Our target is a HEAT repeat domain-containing protein from Streptomyces, or possibly just one domain of it.

Here is its sequence: MLTGLAELDEWGVPAPESLGGRVRAAVLAELPLLMGCLTDPDPFVRQAAIRLACVGTRPADPAVVRTLADLHESDPSALTRADALTALSLLDPDPATVRDREATALDDRDREVRLAAALSGLDRAEPPYPAALMAVVATARTSS

And here is our starting point, a 64-residue minibinder: MKTRKEQALDLILKKISIVKESIKNGEDIEEGLELKENLKEILKIVVKNDPDAKEYAEELIKKV

Here is the predicted structure of the unmutated complex.
Amino acid sequence: MLTGLAELDEWGVPAPESLGGRVRAAVLAELPLLMGCLTDPDPFVRQAAIRLACVGTRPADPAVVRTLADLHESDPSALTRADALTALSLLDPDPATVRDREATALDDRDREVRLAAALSGLDRAEPPYPAALMAVVATARTSS
Amino acid sequence: MKTRKEQALDLILKKISIVKESIKNGEDIEEGLELKENLKEILKIVVKNDPDAKEYAEELIKKV
């Protein structure tokens, strides 16, 4: 009789012997290191940790989601804020929070953050793509 | 004593090792190749403009 095998969201916990399951287990075994890297003073270490979380912690540990939210809201590096937003769109299980965060970020003063928000929204969209998101992508890519 | 940057490199290279073993065993080849490339791009971020970190990463790669 199957018990305790969760009705997880569509992402589910991967089988332990699969590639995804082994990578996830390796990340969780070193979660304190990942968390330390997410808050490291070096922005390149933070950026790498954010991206590693995306490839290795689905479904995400709630502490990882909380730390990414803090990085998105307050990190001094626009690249870190943008990368954190992208990671949250993939890892945060609450779709309303994800959409609200992206909507706010579409008006961010920094083009990297606006671009990340638009690309994340487009990744979930189906044709015809929302004109507002397409306009942000066009504007962010041409203002250098 | 390891720096945080060296610890980050260790974490990334451990994941690359897992992925390389999966590919070598013929398991999940397409997913494995995509993940390997993602992990390599992450590695490039950590070592960007940092010759000491790059040297450390190259030494680790010899062990993987």

The site is largely helical. The target offers a hydrophobic surface that includes L19, V23, L33, F44, L52 and V55, along with the charges of R22, E30, D40, D42 and R51. The binder lays two helices against it.

All the structures and outcomes we will see are model predictions, and none comes from an experiment. Each step changes the binder and is compared with the baseline, the best design up to that point.

## Step 1: K14R and I18D

We begin on the binder's first helix, where K14 makes a salt bridge with target E30 and I18 grazes target L19, R22, V23 and A26. With K14R and I18D, predicted binding is reduced. No reliable pose emerges. A carboxylate beside that mostly nonpolar patch may be costly, but either change could be responsible.

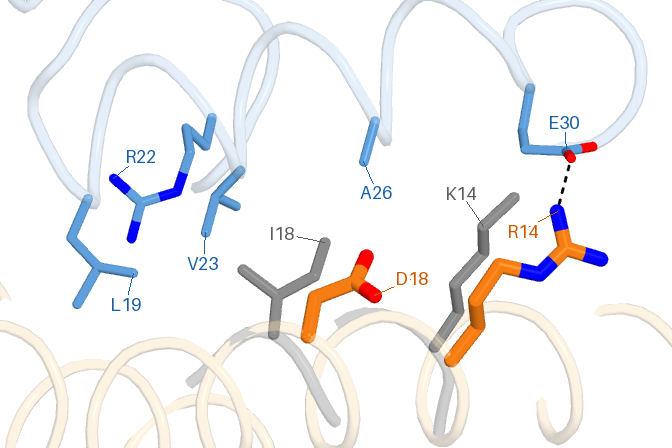
I18D and K14R near target L19, R22, V23, A26 and E30, with old side chains gray, new ones orange and target residues blue. These views use one predicted model apiece and draw its polar contacts as dashes; the text follows the consensus of the predictions, so the two can differ.

## Step 2: A8E and I45T

A8E replaces an alanine that just reaches target C37, and I45T an isoleucine resting on target F44, Q47 and R51. The pair ranks lower. Its placement is uncertain, and I can only suggest that a charge near C37, or a shorter side chain at 45, fits poorly.

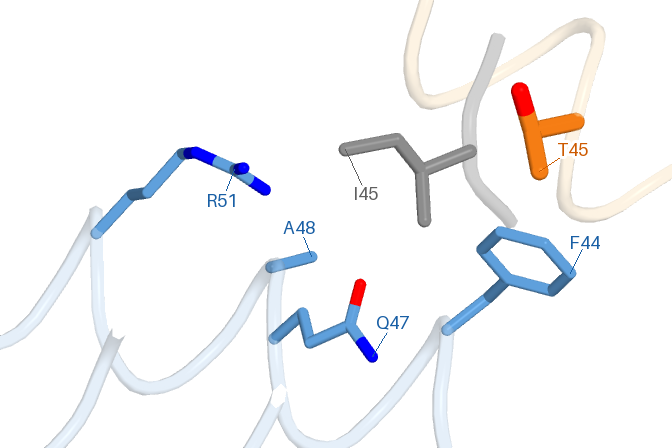
I45T with target F44, Q47, A48 and R51.

## Step 3: V19I and I45V

Now I45V shortens that same isoleucine, while V19I enlarges a valine in light contact with target L19 and V23. Predicted affinity falls. Both changes preserve hydrophobicity, so size may matter, though there is no dependable pose to check.

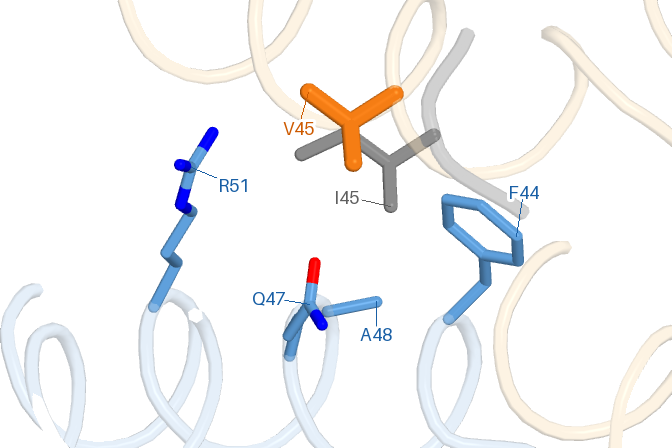
I45V beside target F44, Q47, A48 and R51.

## Step 4: Q7Y and I42D

Next come Q7Y and I42D. Binder Q7 lies against target L33, and I42 against target A48, R51 and L52. This variant ranks worse, and the model cannot place it with confidence. Aspartate might pair with R51, but probably suits the neighboring alanine and leucine badly.

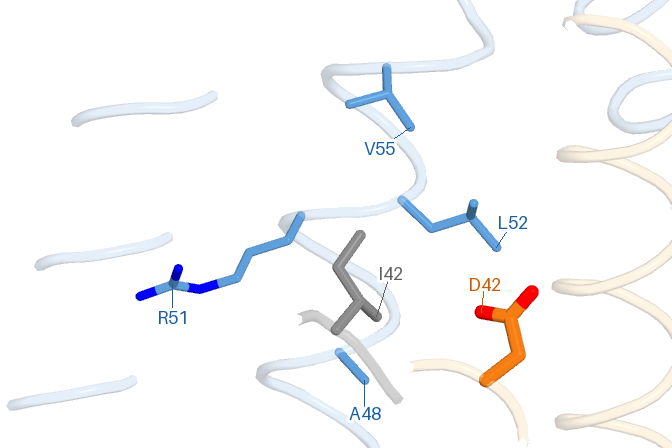
I42D, laid onto the earlier design's pose, with target A48, R51, L52 and V55.

## Step 5: R4K and K14R

R4K and K14R both preserve charge. Binder R4 touches target G36 and C37 and forms a salt bridge with D40, while K14 pairs with target E30. Predicted affinity decreases, with no trustworthy pose. Charge alone seems insufficient at one or both positions, perhaps because arginine and lysine differ in reach and hydrogen bonding.

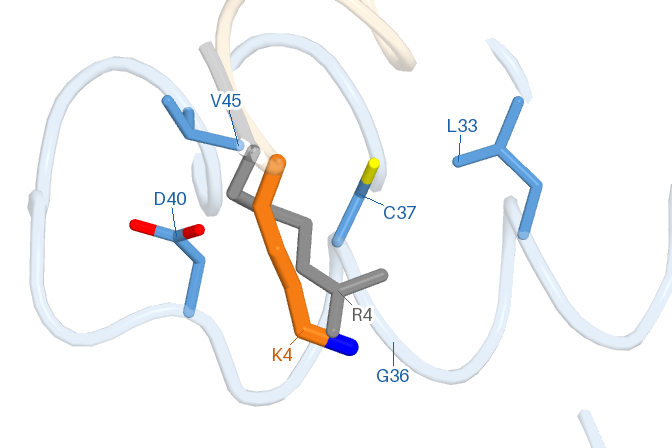
R4K near target L33, G36, C37, D40 and V45.

## Step 6: N38E

On the second helix, N38E replaces an asparagine that only brushes target V55. Predicted binding is improved, and E38 enters the baseline. The glutamate forms a salt bridge with target R51. As this change comes alone, we can credit it, and the new charge pair is the likely reason.

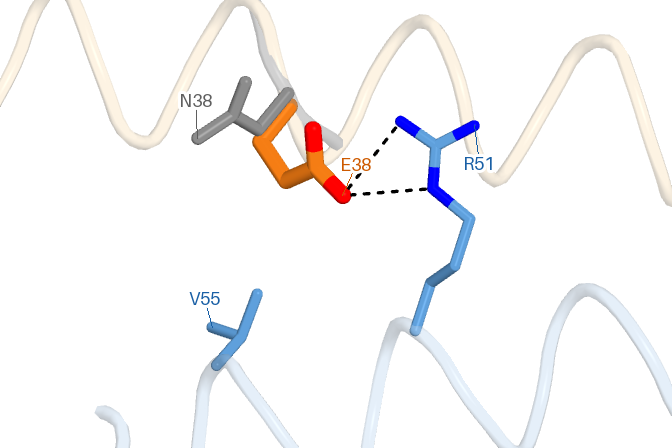
N38E with target R51 and V55.

## Step 7: R4A and E41R

R4A removes the arginine that meets target G36, C37 and D40, and E41R reverses a charge at the fringe of target R51. The design ranks lower. We get no convincing pose, but a lost salt bridge and repulsion from R51 are both plausible causes.

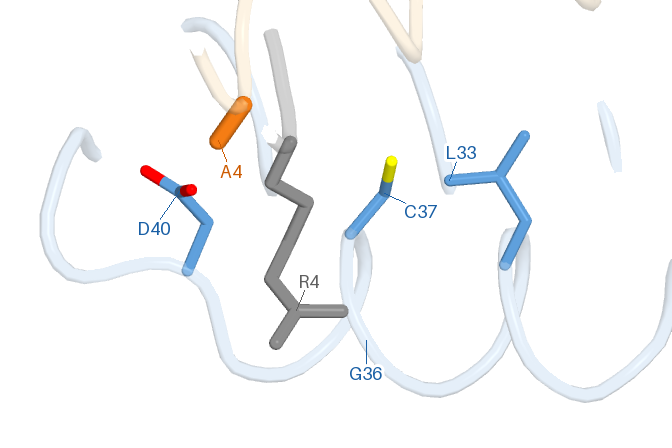
R4A beside target L33, G36, C37 and D40.

## Step 8: L35R

Binder L35 rests against target L19, and the change is L35R. Predicted affinity falls sharply. The model settles on no clear arrangement, probably because a long, charged side chain is hard to accommodate among nonpolar neighbors.

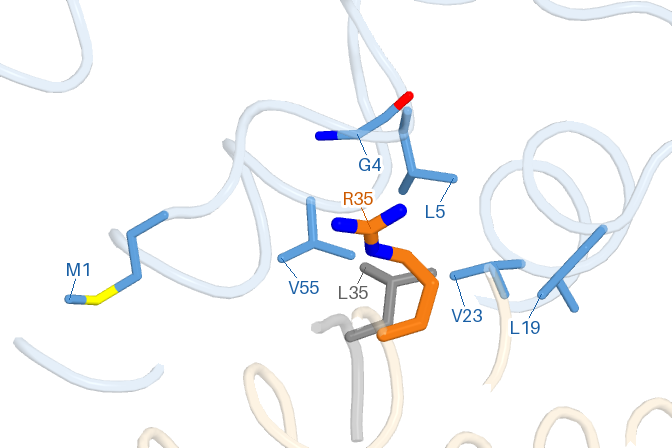
L35R amid target M1, G4, L5, L19, V23 and V55.

## Step 9: D28E and E31Y

D28E lengthens a loop residue that touches target L19 and hydrogen-bonds to its backbone. E31Y replaces a glutamate that skims target L19 and G20. Together they rank higher, so both carry forward.

E28 keeps the hydrogen bond, and Y31 lies against target G4, L5 and L19. The ring may cover this patch better, although contacts shift elsewhere too, and neither change is tested alone.

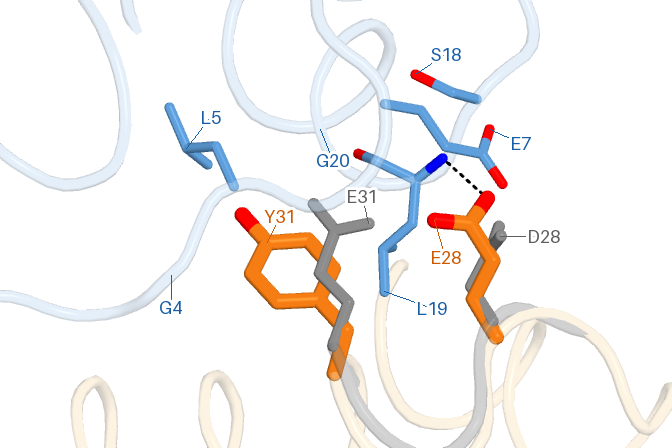
E31Y and D28E with target G4, L5, E7, S18, L19 and G20.

## Step 10: A8F and V19A

Here we have A8F and V19A. Binder A8 hardly reaches target L33 and C37, while V19 now sits against target L19. Predicted affinity rises, and both join the baseline.

F8 nestles among target C37, V45, A48, A49 and L52, and A19 keeps only slight contact with target L19. Filling that hydrophobic hollow may help, as may reducing bulk at 19.

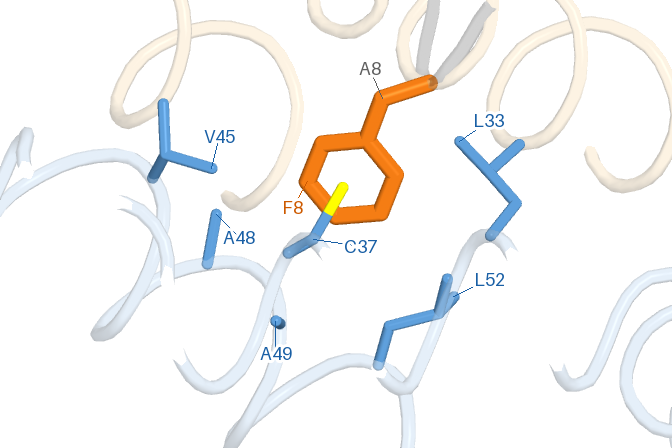
A8F among target L33, C37, V45, A48, A49 and L52.

## Step 11: K15W and I42F

K15W replaces a lysine lying along target V23, A26, V27 and L52, and I42F replaces the isoleucine on target A48, R51 and L52. The result ranks far worse. Without a reliable pose, my best guess is that one or both rings crowd the interface.

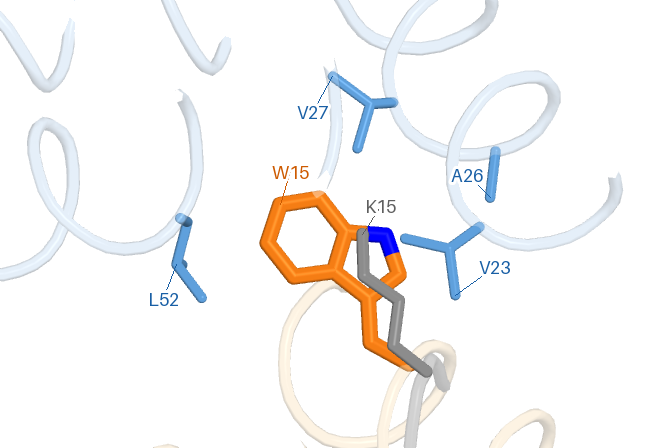
K15W near target V23, A26, V27 and L52.

## Step 12: I18V and E34D

I18V and E34D each remove one carbon. Binder I18 now leans on target R22, and E34 grazes target L2. Predicted binding is reduced. V18 only brushes target L19, R22 and V23, and D34 has no lasting contact, so lost reach may explain it.

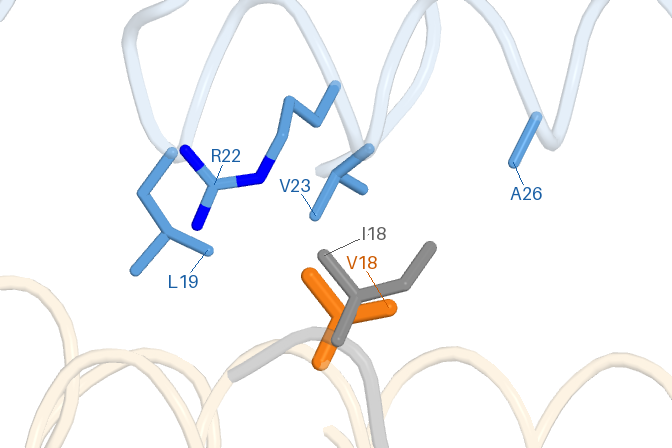
I18V with target L19, R22, V23 and A26.

## Step 13: L39I

L39I moves the branch in a side chain that lightly touches target L52 and V55. This one ranks lower. I39 makes no consistent contact with the target, though binder L11 and K14 each gain one. Leucine's shape may fit better, but the contacts give no clear explanation.

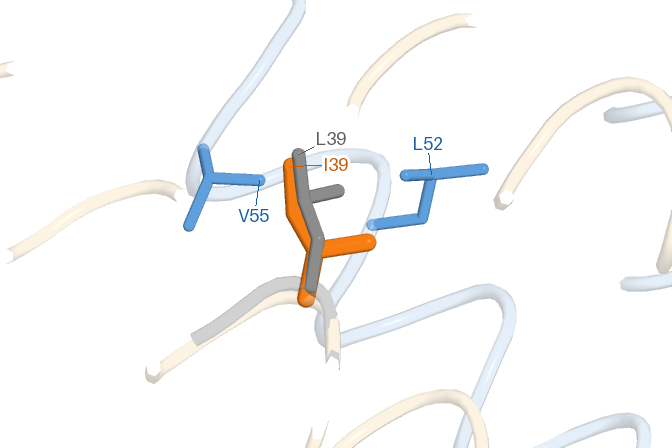
L39I beside target L52 and V55.

## Step 14: F8L and N49G

F8L replaces the ring among target C37, V45, A48, A49 and L52, and N49G a loop residue just touching target F44. Predicted binding is essentially unchanged, and the baseline stays.

L8 retains only target C37, G49 has no stable contact, and binder R4 gains a hydrogen bond to the backbone of target G36. The ring's broad contacts may therefore matter less than they appear to.

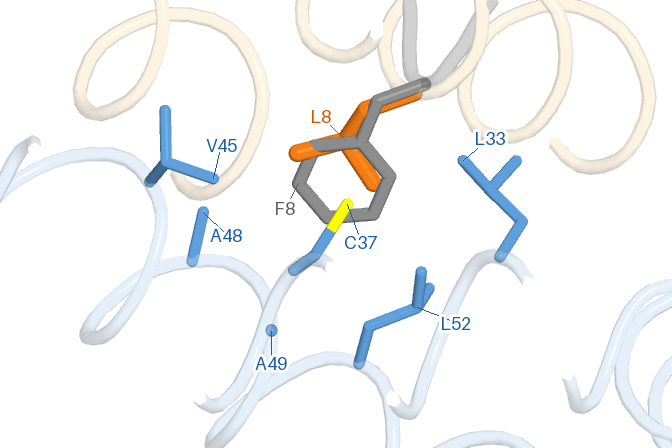
F8L with target L33, C37, V45, A48, A49 and L52.

## Step 15: E38F and I42W

E38F replaces the salt-bridge partner of target R51, and I42W the isoleucine against target A48, R51 and L52. Predicted affinity decreases steeply, and the pose is unresolved. Phenylalanine cannot make the salt bridge, and tryptophan may be too large, but we cannot separate those effects.

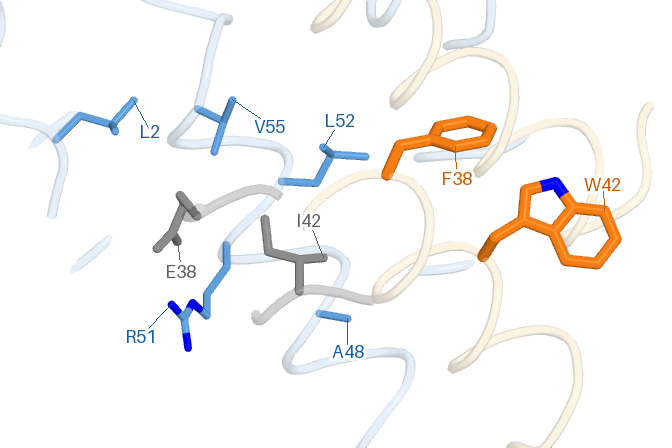
I42W and E38F, laid onto the earlier design's pose, with target L2, A48, R51, L52 and V55.

## Step 16: L35F

Binder L35 now contacts target L19 and V55. With L35F, the design ranks far lower. F35 keeps both neighbors and adds target V23, so the contacts do not explain the loss. Taken with L35R, this suggests the position has little room for anything larger than leucine.

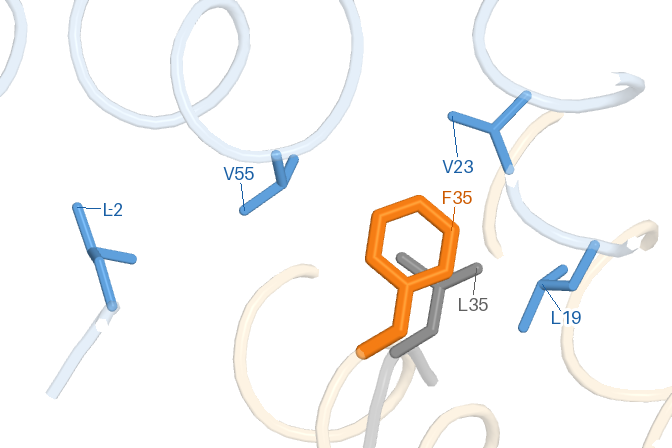
L35F near target L2, L19, V23 and V55.

## Step 17: K15N and I45K

K15N shortens the lysine along target V23, A26, V27 and L52. I45K replaces the isoleucine against target F44, Q47, A48 and R51. Predicted binding is greatly improved, and both changes are kept.

N15 only skims target V23, A26 and V27. K45 lies against target F44, Q47 and A48 and hydrogen-bonds to Q47, despite the like charge of R51 nearby. Elsewhere, binder L11 gains target L52, K14 gains A26, and L35 gains L2. A smaller residue at 15 may let the helices seat better, and lysine offers both a nonpolar stem and a polar tip, but the credit belongs to the pair.

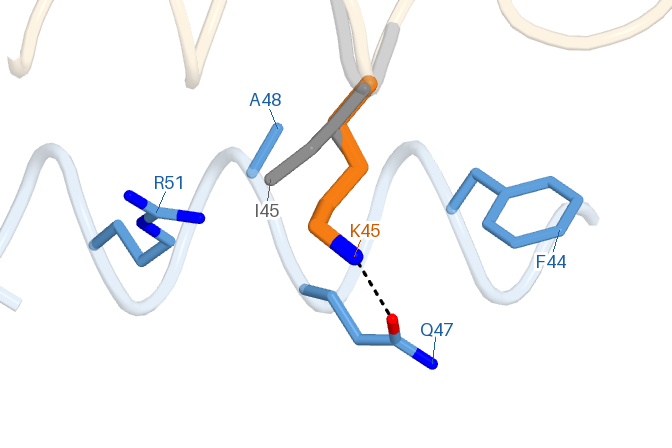
I45K with target F44, Q47, A48 and R51.

## What this target wants

That brings us to the best design: MKTRKEQFLDLILKNISIAKESIKNGEEIEYGLELKEELKEILKKVVKNDPDAKEYAEELIKKV

It carries A8F, K15N, V19A, D28E, E31Y, N38E and I45K, ranks far higher than the start, and has a confidently predicted interface.

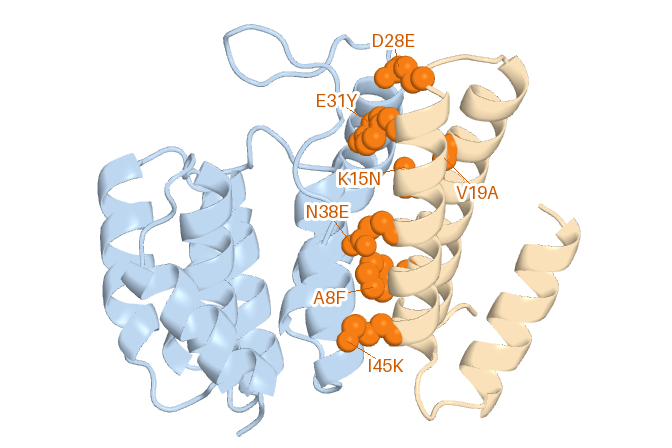
The final complex, with the target pale blue, the binder pale orange and side chains that differ from the start as orange spheres.

The predictions favor a closely fitted hydrophobic center: binder L11 and I42 against target L52, and L35 against target L2, L19 and V55. Around it, they favor phenylalanine or perhaps leucine at binder position 8, tyrosine at 31, and keeping I18 and L39.

At the edges, they favor complementary charges. Binder R4 and K5 meet target D40 and D42, binder E21 and E27 meet target R22, and binder E38, the one gain tested alone, meets target R51. With support only from paired changes, they also favor smaller residues at binder positions 15 and 19, and lysine at 45 reaching target Q47.

What should we avoid? The clearest warnings are arginine or phenylalanine at binder position 35 and isoleucine at 39. More tentatively, the predictions argue against rings at 15 or 42, acids at 8, 18 or 42, and replacing R4. On this surface, they appear to reward fit more than bulk or extra contacts.